Designing a minibinder against Streptomyces coronafacic acid synthetase

The target is coronafacic acid synthetase from Streptomyces, possibly a single domain of it: MSIEGTIKGILVEDLNVDHAPQDIIGTLSIRDDLGVDSLGFEELRARCEEEFKVNISEEDYGSDAFATVQALTALILRLTSTAAASGGQA

The starting design is a 70-residue minibinder: SRAVELVLRALRDWVEEQGDVTAAEISDVGAALIRLAMRLSPEDEAARKRMTRDLIRAARGVVREHRANQ

The two are predicted to dock like this:
């Protein structure tokens, strides 16, 4: 499953957004269009860290990376690409 | 942990004292308290992640109870 598809699954199953996954277009605002509140964003960050085995910094969390599914997908892709150099052995 | 229980108790007490807060305000305060609690938690990453999930679930429960009582 793609990064974007996994994020949409989290939004639907864990955060209960009122959309089917196929209706979550990557450019929709997570806050305004999908109705995610502050606790929802905390859960989204935590679930992404767990699913993708990345650490999301406070700087990235406070940036526009969480504005849309497309932006969050790009962040996760960047973090997983950068982590390849760090030797992310468990 | 005792810090987690204290944070959740503080959130519930604050909500009861206010009487007319919105679900959005409770969510904002809950998220801020969770971030504070993470700065005070142990260095163990696994324990920290478990605490975060527990805190988020409990705080969302406070929001749900508040909405049901409105």
């Amino acid at each position: 499953m793609s990064i974007e598809g996994t994020i949409k699954g989290i939004l639907v199953e864990d955060l209960n957004v009122d959309h089917a996954p196929q209706d979550i277009i990557g450019t929709l605002s997570i806050r305004d269009d999908l109705g995610v509140d502050s606790l929802g964003f905390e859960e989204l960050r935590a679930r992404c860290e767990e699913e993708f085995k990345v650490n999301i910094s406070e700087e990235d969390y406070g940036s526009d990376a969480f504005a849309t599914v497309q932006a969050l997908t790009a962040l996760i892709l960047r973090l997983t690409s950068t982590a390849a150099a760090s030797g992310g052995q468990a | 942990s005792r810090a987690v229980e204290l944070v959740l108790r503080a959130l519930r007490d604050w909500v009861e004292e206010q009487g007319d807060v919105t679900a959005a305000e409770i969510s904002d305060v809950g998220a801020a308290l969770i971030r504070l609690a993470m700065r005070l938690s142990p260095e163990d990453e696994a324990a920290r992640k478990r605490m975060t999930r527990d805190l988020i679930r409990a705080a969302r429960g406070v929001v749900r109870e508040h909405r049901a009582n409105q």

The site is mostly helical and strongly acidic. The target's loop residue Asp37 leads into Ser38 and the hydrophobic Leu39, followed by Glu42, Glu43, Arg45, Ala46, Glu49 and Glu50, with Asp14 and Glu58 also within reach. The binder faces this surface with its second and third helices. All structures and binding changes described here are a computer's predictions, not experimental observations.

1. Thr52, in the binder's third helix, only grazes target Ala46. What does T52R do to target engagement? Engagement is predicted to strengthen, and this design becomes the current lead. Arg52 rests against Ala46 and forms a salt bridge with target Glu49, despite lying near the target's positive Arg45. The longer side chain probably helps by reaching a surface that threonine hardly meets.

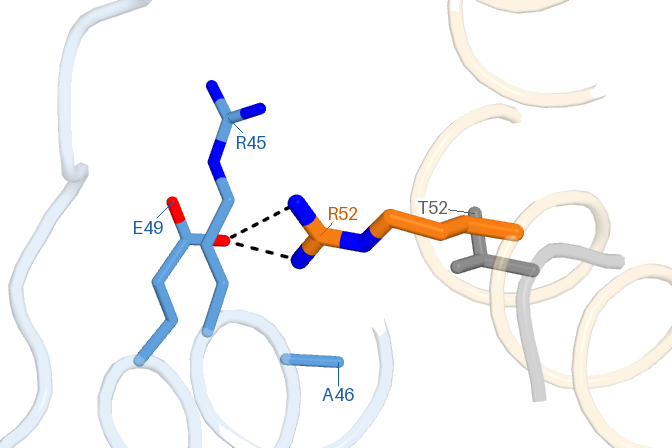
T52R beside target Arg45, Ala46 and Glu49, with the old side chain gray, the new one orange and target residues blue. Dashes in these pictures mark polar contacts in a single prediction; only those that persist from model to model count as bonds in the text.

2. Ala31, in the binder's second helix, sits against target Ser38. Is it true that A31D would impair recognition? Yes, predicted recognition is far worse, and the edit is dropped. Asp31 lies near target Glu42, and binder Arg35 and Arg52 lose their packing on the target. Charge repulsion and extra bulk in a tight space may both contribute.

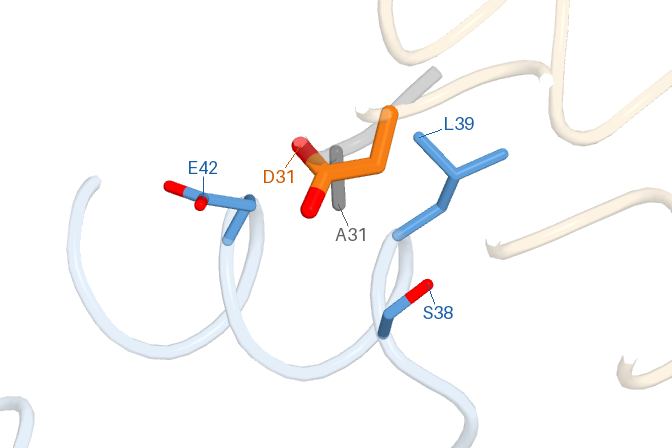
A31D with target Ser38, Leu39 and Glu42.

3. Binder Ser27, in the second helix, hydrogen-bonds to target Asp37 and the backbone of Ser38 and Leu39, while binder Arg52 meets target Ala46 and Glu49. What happens if S27E and R52Q are introduced together? Predicted binding decreases, so neither is kept. Glu27 gives up those hydrogen bonds and brings a negative charge to Asp37, while Gln52 merely brushes target Glu42 and Ala46. This step cannot divide the cost between them.

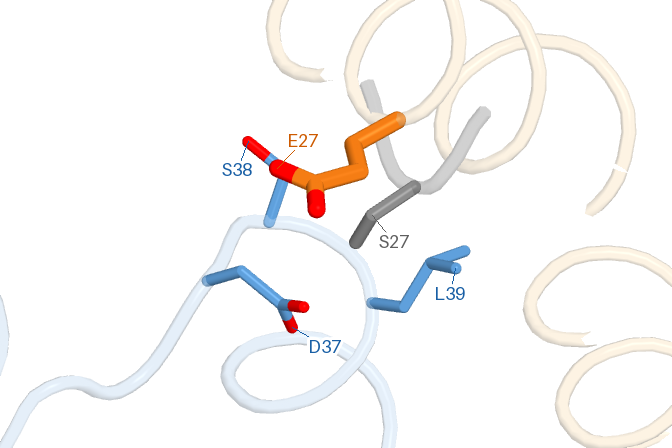
S27E with target Asp37, Ser38 and Leu39.

4. Binder Ile56, in the third helix, lies against target Glu42 and Glu43. How does I56Y affect engagement? The expected result is much weaker engagement, and isoleucine stays. Tyr56 contacts target Leu39 and Glu43 instead, and binder Arg52 loses its salt bridge to target Glu49. The large ring seems to shift how the helix sits.

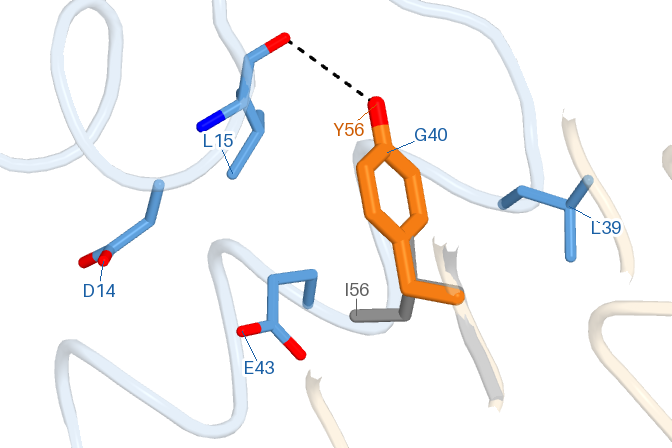
I56Y near target Asp14, Leu39 and Glu43, with the old binder laid onto the new pose.

5. Binder Arg52 touches target Ala46 and pairs with Glu49. Would R52L impair recognition? No, computed recognition stays about level, and the current lead is retained. Leu52 keeps the Ala46 contact without the salt bridge, while binder Arg35 gains a bridge to target Glu42. Covering Ala46 may matter more than charge here, although the new bridge could be compensating.

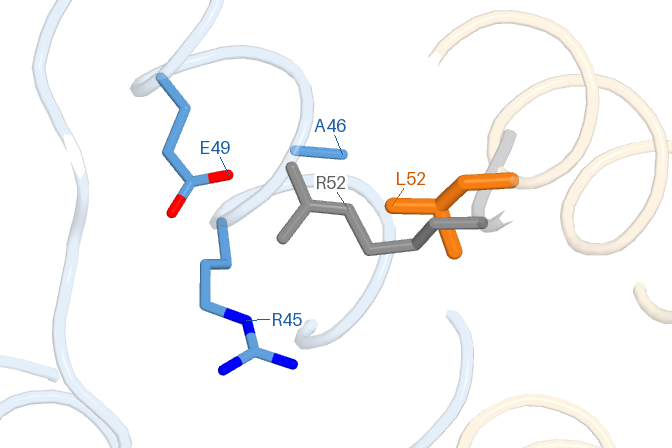
R52L with target Arg45, Ala46 and Glu49.

6. Binder Arg53, in the third helix, forms a salt bridge with target Glu50 but also lies near target Arg47. What happens to binding with R53A? It is predicted to change little, and the edit is not adopted. Ala53 makes no lasting target contact. Perhaps the lost attraction and the relieved repulsion roughly cancel.

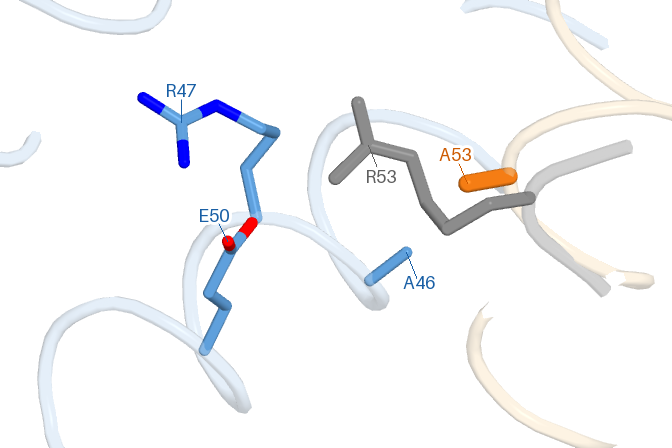
R53A with target Ala46, Arg47 and Glu50.

7. I56R puts a positive side chain where binder Ile56 meets target Glu42 and Glu43. What is the consequence for engagement? Modelled engagement is far weaker, so the edit is discarded. The binder cannot be placed reliably, leaving no new contacts to interpret. Isoleucine plausibly fits against the carbon stems of the glutamates in a way that an opposite charge cannot replace.

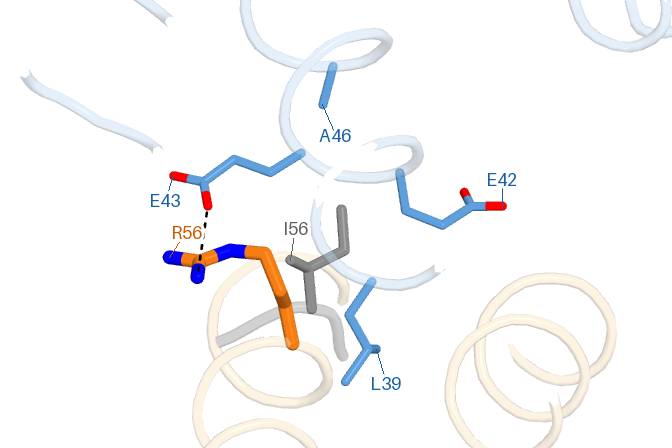
I56R with target Leu39, Glu42, Glu43 and Ala46.

8. In the binder's third helix, Glu45 hydrogen-bonds to target Asn55, and Val63 lightly touches target Leu39. Would E45K with V63P harm recognition? Yes, the predicted harm is large, and both edits are dropped. No dependable bound arrangement emerges. Proline is the natural suspect because it interrupts a helix's backbone hydrogen bonds, but its effect is not isolated here.

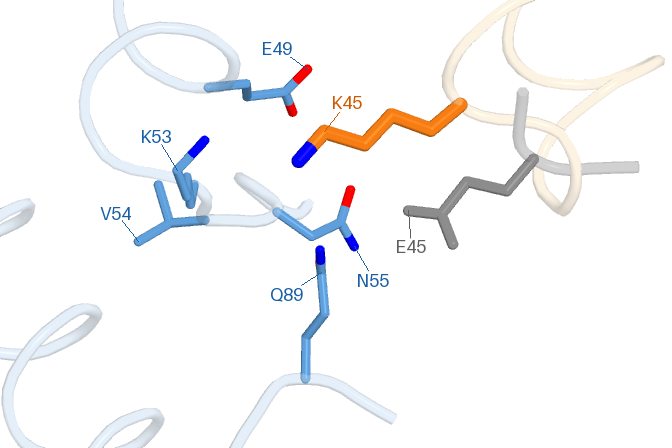
E45K with target Glu49, Lys53, Val54 and Asn55.

9. Suppose E45Q alone is introduced, neutralizing the binder residue that bonds to target Asn55. What happens to binding? Computed binding stays roughly put, and the current lead keeps Glu45. Gln45 has no persistent contact with the target, which suggests that this hydrogen bond contributes little.

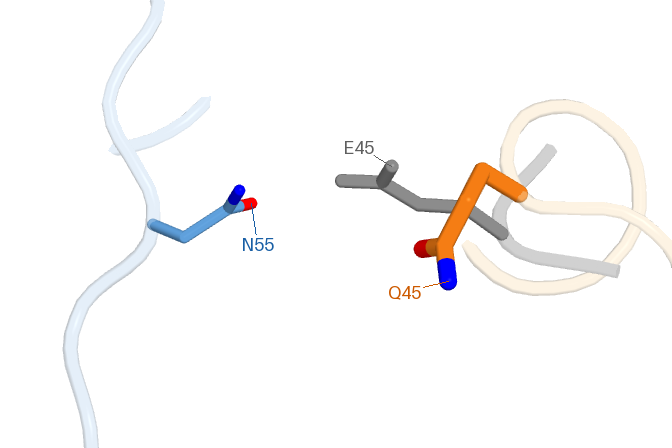
E45Q with target Asn55.

10. A31K replaces the binder's methyl group beside target Ser38 with a long, positive chain. How does engagement respond? It is expected to weaken greatly, so alanine remains. Lys31 does form a salt bridge with target Glu42, but binder Arg35 loses its packing against that residue, as does binder Arg52 against target Ala46. Aspartate causes the same losses, pointing to size more than charge as the likely problem.

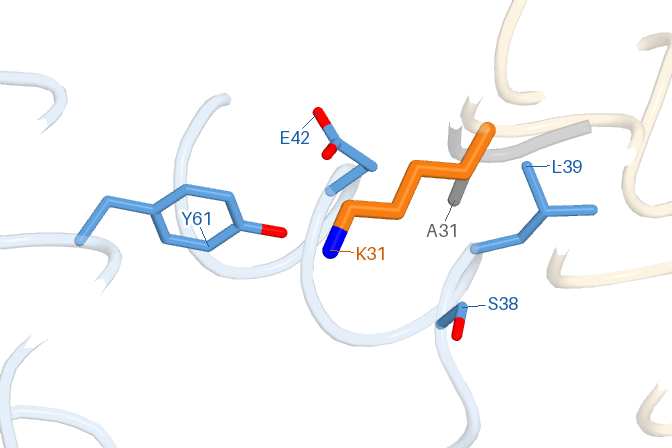
A31K with target Ser38, Leu39, Glu42 and Tyr61.

11. Binder Arg39, in the second helix, has no stable target contact. Binder Arg60, in the third, touches target Leu39, pairs with Glu43 and hydrogen-bonds to the Asp14 backbone. Would R39E plus R60K impair recognition? No, recognition is predicted to improve, and both edits enter the current lead. Binder Glu39 still makes no stable contact, and Lys60 keeps the packing and salt bridge but loses the backbone bond. The contacts do not explain the gain, and neither edit can be credited alone.

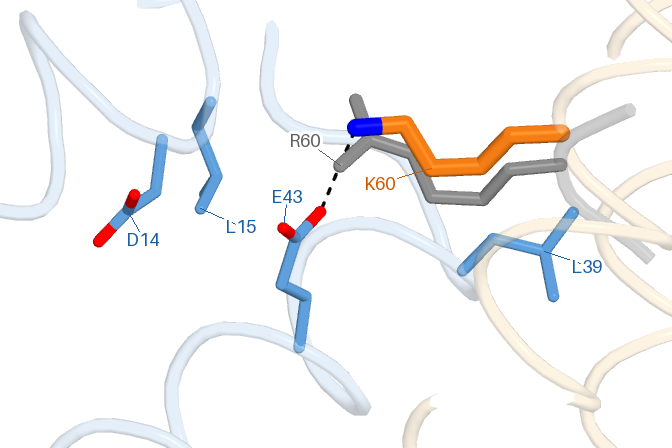
R60K with target Asp14, Leu15, Leu39 and Glu43.

12. In the updated lead, binder Ile56 still rests on target Glu42 and Glu43. What happens if I56R is introduced now? Predicted binding falls sharply, and the edit is again set aside. As in step 7, there is no trustworthy placement of the binder. The apparent need for a compact nonpolar side chain holds in both backgrounds.

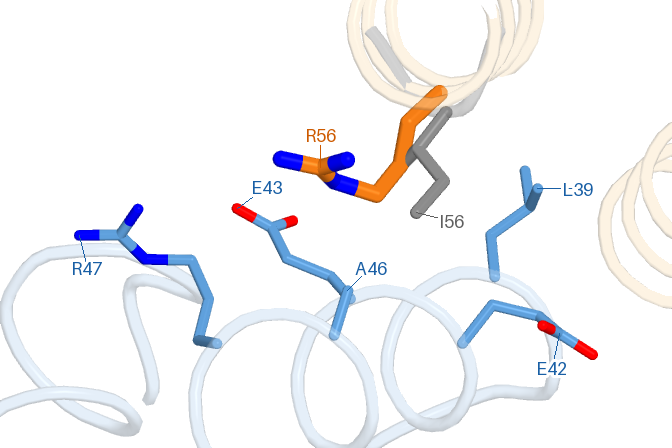
I56R with target Leu39, Glu42, Glu43, Ala46 and Arg47.

13. The binder's own Glu43 sits in a loop and has no regular partner on the target. What does E43D mean for engagement? Essentially no change is predicted, and the current lead stands. Asp43 likewise finds no partner, so shortening this side chain while keeping its charge probably leaves the interface undisturbed.

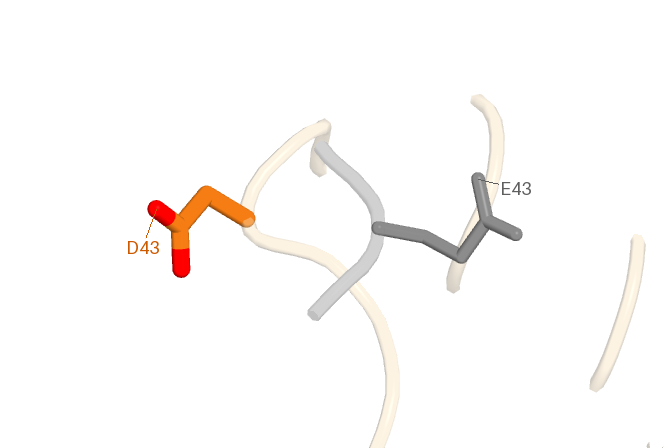
E43D, with the old binder laid onto the new pose and no target residue close enough to draw.

14. Binder Ser27 hydrogen-bonds to target Asp37 and the backbone of Ser38 and Leu39. Is it true that S27I would hurt recognition? Yes, modelled recognition declines, and serine is retained. Ile27 lies against these same residues but has no hydroxyl with which to bond. Nonpolar contact appears to be a poor substitute at this polar spot.

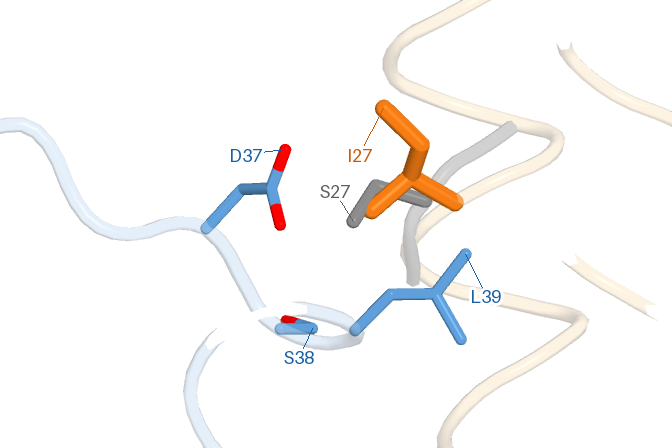
S27I with target Asp37, Ser38 and Leu39.

15. Now S27E is made on its own, replacing the binder hydroxyl that bonds to target Asp37, Ser38 and Leu39. What happens to binding? It drops steeply in the prediction, and the edit is not kept. The complex is too uncertain for contacts to be read. Repulsion from Asp37 may add to the loss of serine's hydrogen bonds, which would fit the milder setback with isoleucine.

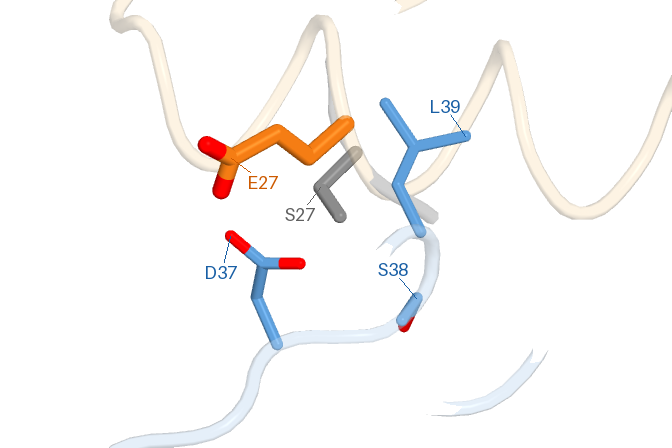
S27E as a single edit, with target Asp37, Ser38 and Leu39.

16. In the current lead, binder Ala31 nestles against target Ser38 and Glu42. How does A31P change engagement? Far weaker engagement is predicted, so alanine stays. No reliable binding geometry is found. Although proline is fairly small, it probably distorts the second helix just where that helix approaches the target.

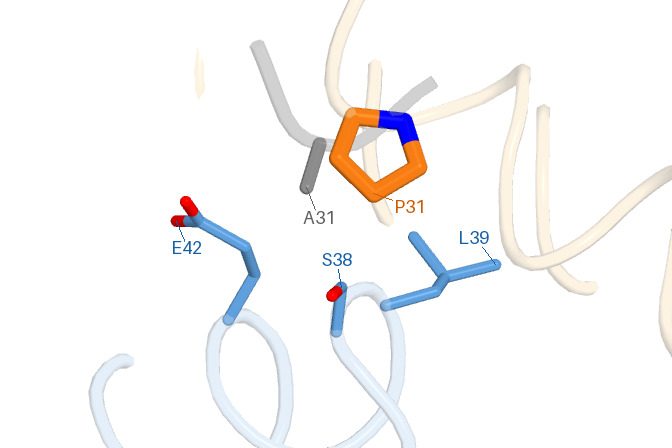
A31P with target Ser38, Leu39 and Glu42.

17. Binder Asp28, in the second helix, hydrogen-bonds to target Ser38. Would D28E impair recognition? Yes, computed recognition is worse, and the edit is dropped. Glu28 only skims Ser38, and neighboring binder Ser27 loses its bonds to the target backbone. The charge is unchanged, so the extra methylene group likely upsets the spacing of this hydrogen-bond network.

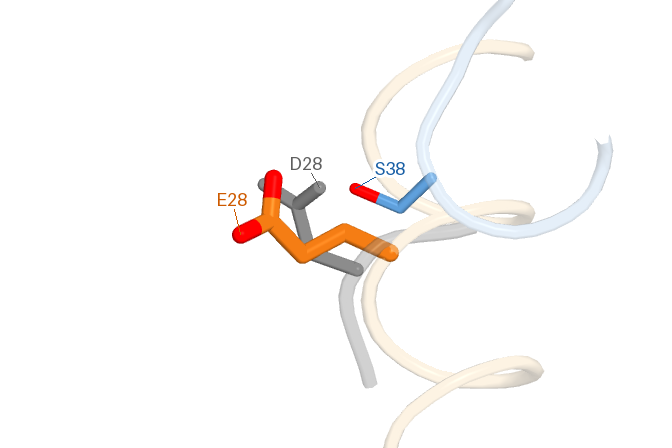
D28E with target Ser38.

18. Binder Ala59, in the third helix, contacts target Leu39. What happens to binding when A59L is introduced? Predicted binding increases, and the edit joins the current lead. Leu59 still meets Leu39, while binder Lys49 gains a salt bridge to target Glu49 and a hydrogen bond to Asn55, and binder Lys60 bonds to the target's Asp14 backbone. Fuller hydrophobic packing may settle the whole helix against the site.

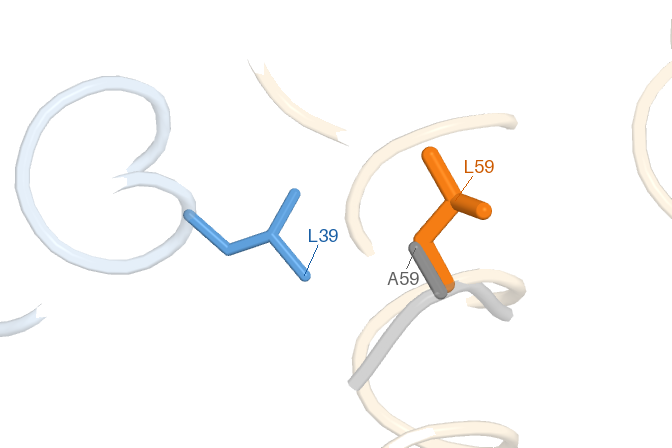
A59L with target Leu39.

The best design carries R39E, T52R, A59L and R60K, and is predicted to bind far better than the start: SRAVELVLRALRDWVEEQGDVTAAEISDVGAALIRLAMELSPEDEAARKRMRRDLIRALKGVVREHRANQ

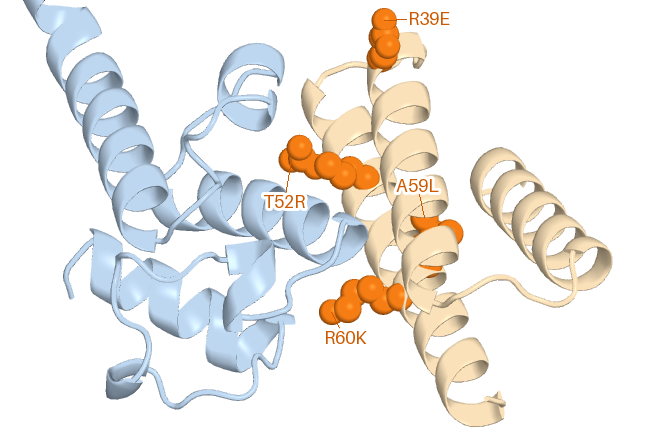
The whole final complex, with the target pale blue, the binder pale orange and side chains that differ from the start as orange spheres.

On the binder's second helix, the predictions favor short, precisely placed side chains. Ser27 and Asp28 supply hydrogen bonds around target Asp37, Ser38 and Leu39, and Ala31 appears to allow a close approach. Every larger replacement tried at these positions fares worse. Binder Ile34 and Arg35 lie against target Glu42, and Arg35 pairs with target Glu58, though neither position is tested by an edit.

On the third helix, the predictions favor aliphatic packing: binder Ile56 against target Glu42 and Glu43, Leu59 against target Leu39, and arginine or leucine at position 52 to reach target Ala46. Binder Lys49, Arg53, Lys60 and Arg67 add salt bridges to target Glu49, Glu50, Glu43 and Asp37, respectively. Of these, Arg53 seems dispensable, and the gain with Lys60 is seen only together with R39E. Binder positions 43 and 45 tolerate conservative edits.

The predictions disfavor proline in the contacting helices, glutamate at binder position 27, either charge at 31, and tyrosine or arginine at 56. Acidic as this target is, they favor a close fit at the center of the interface over added positive charge there.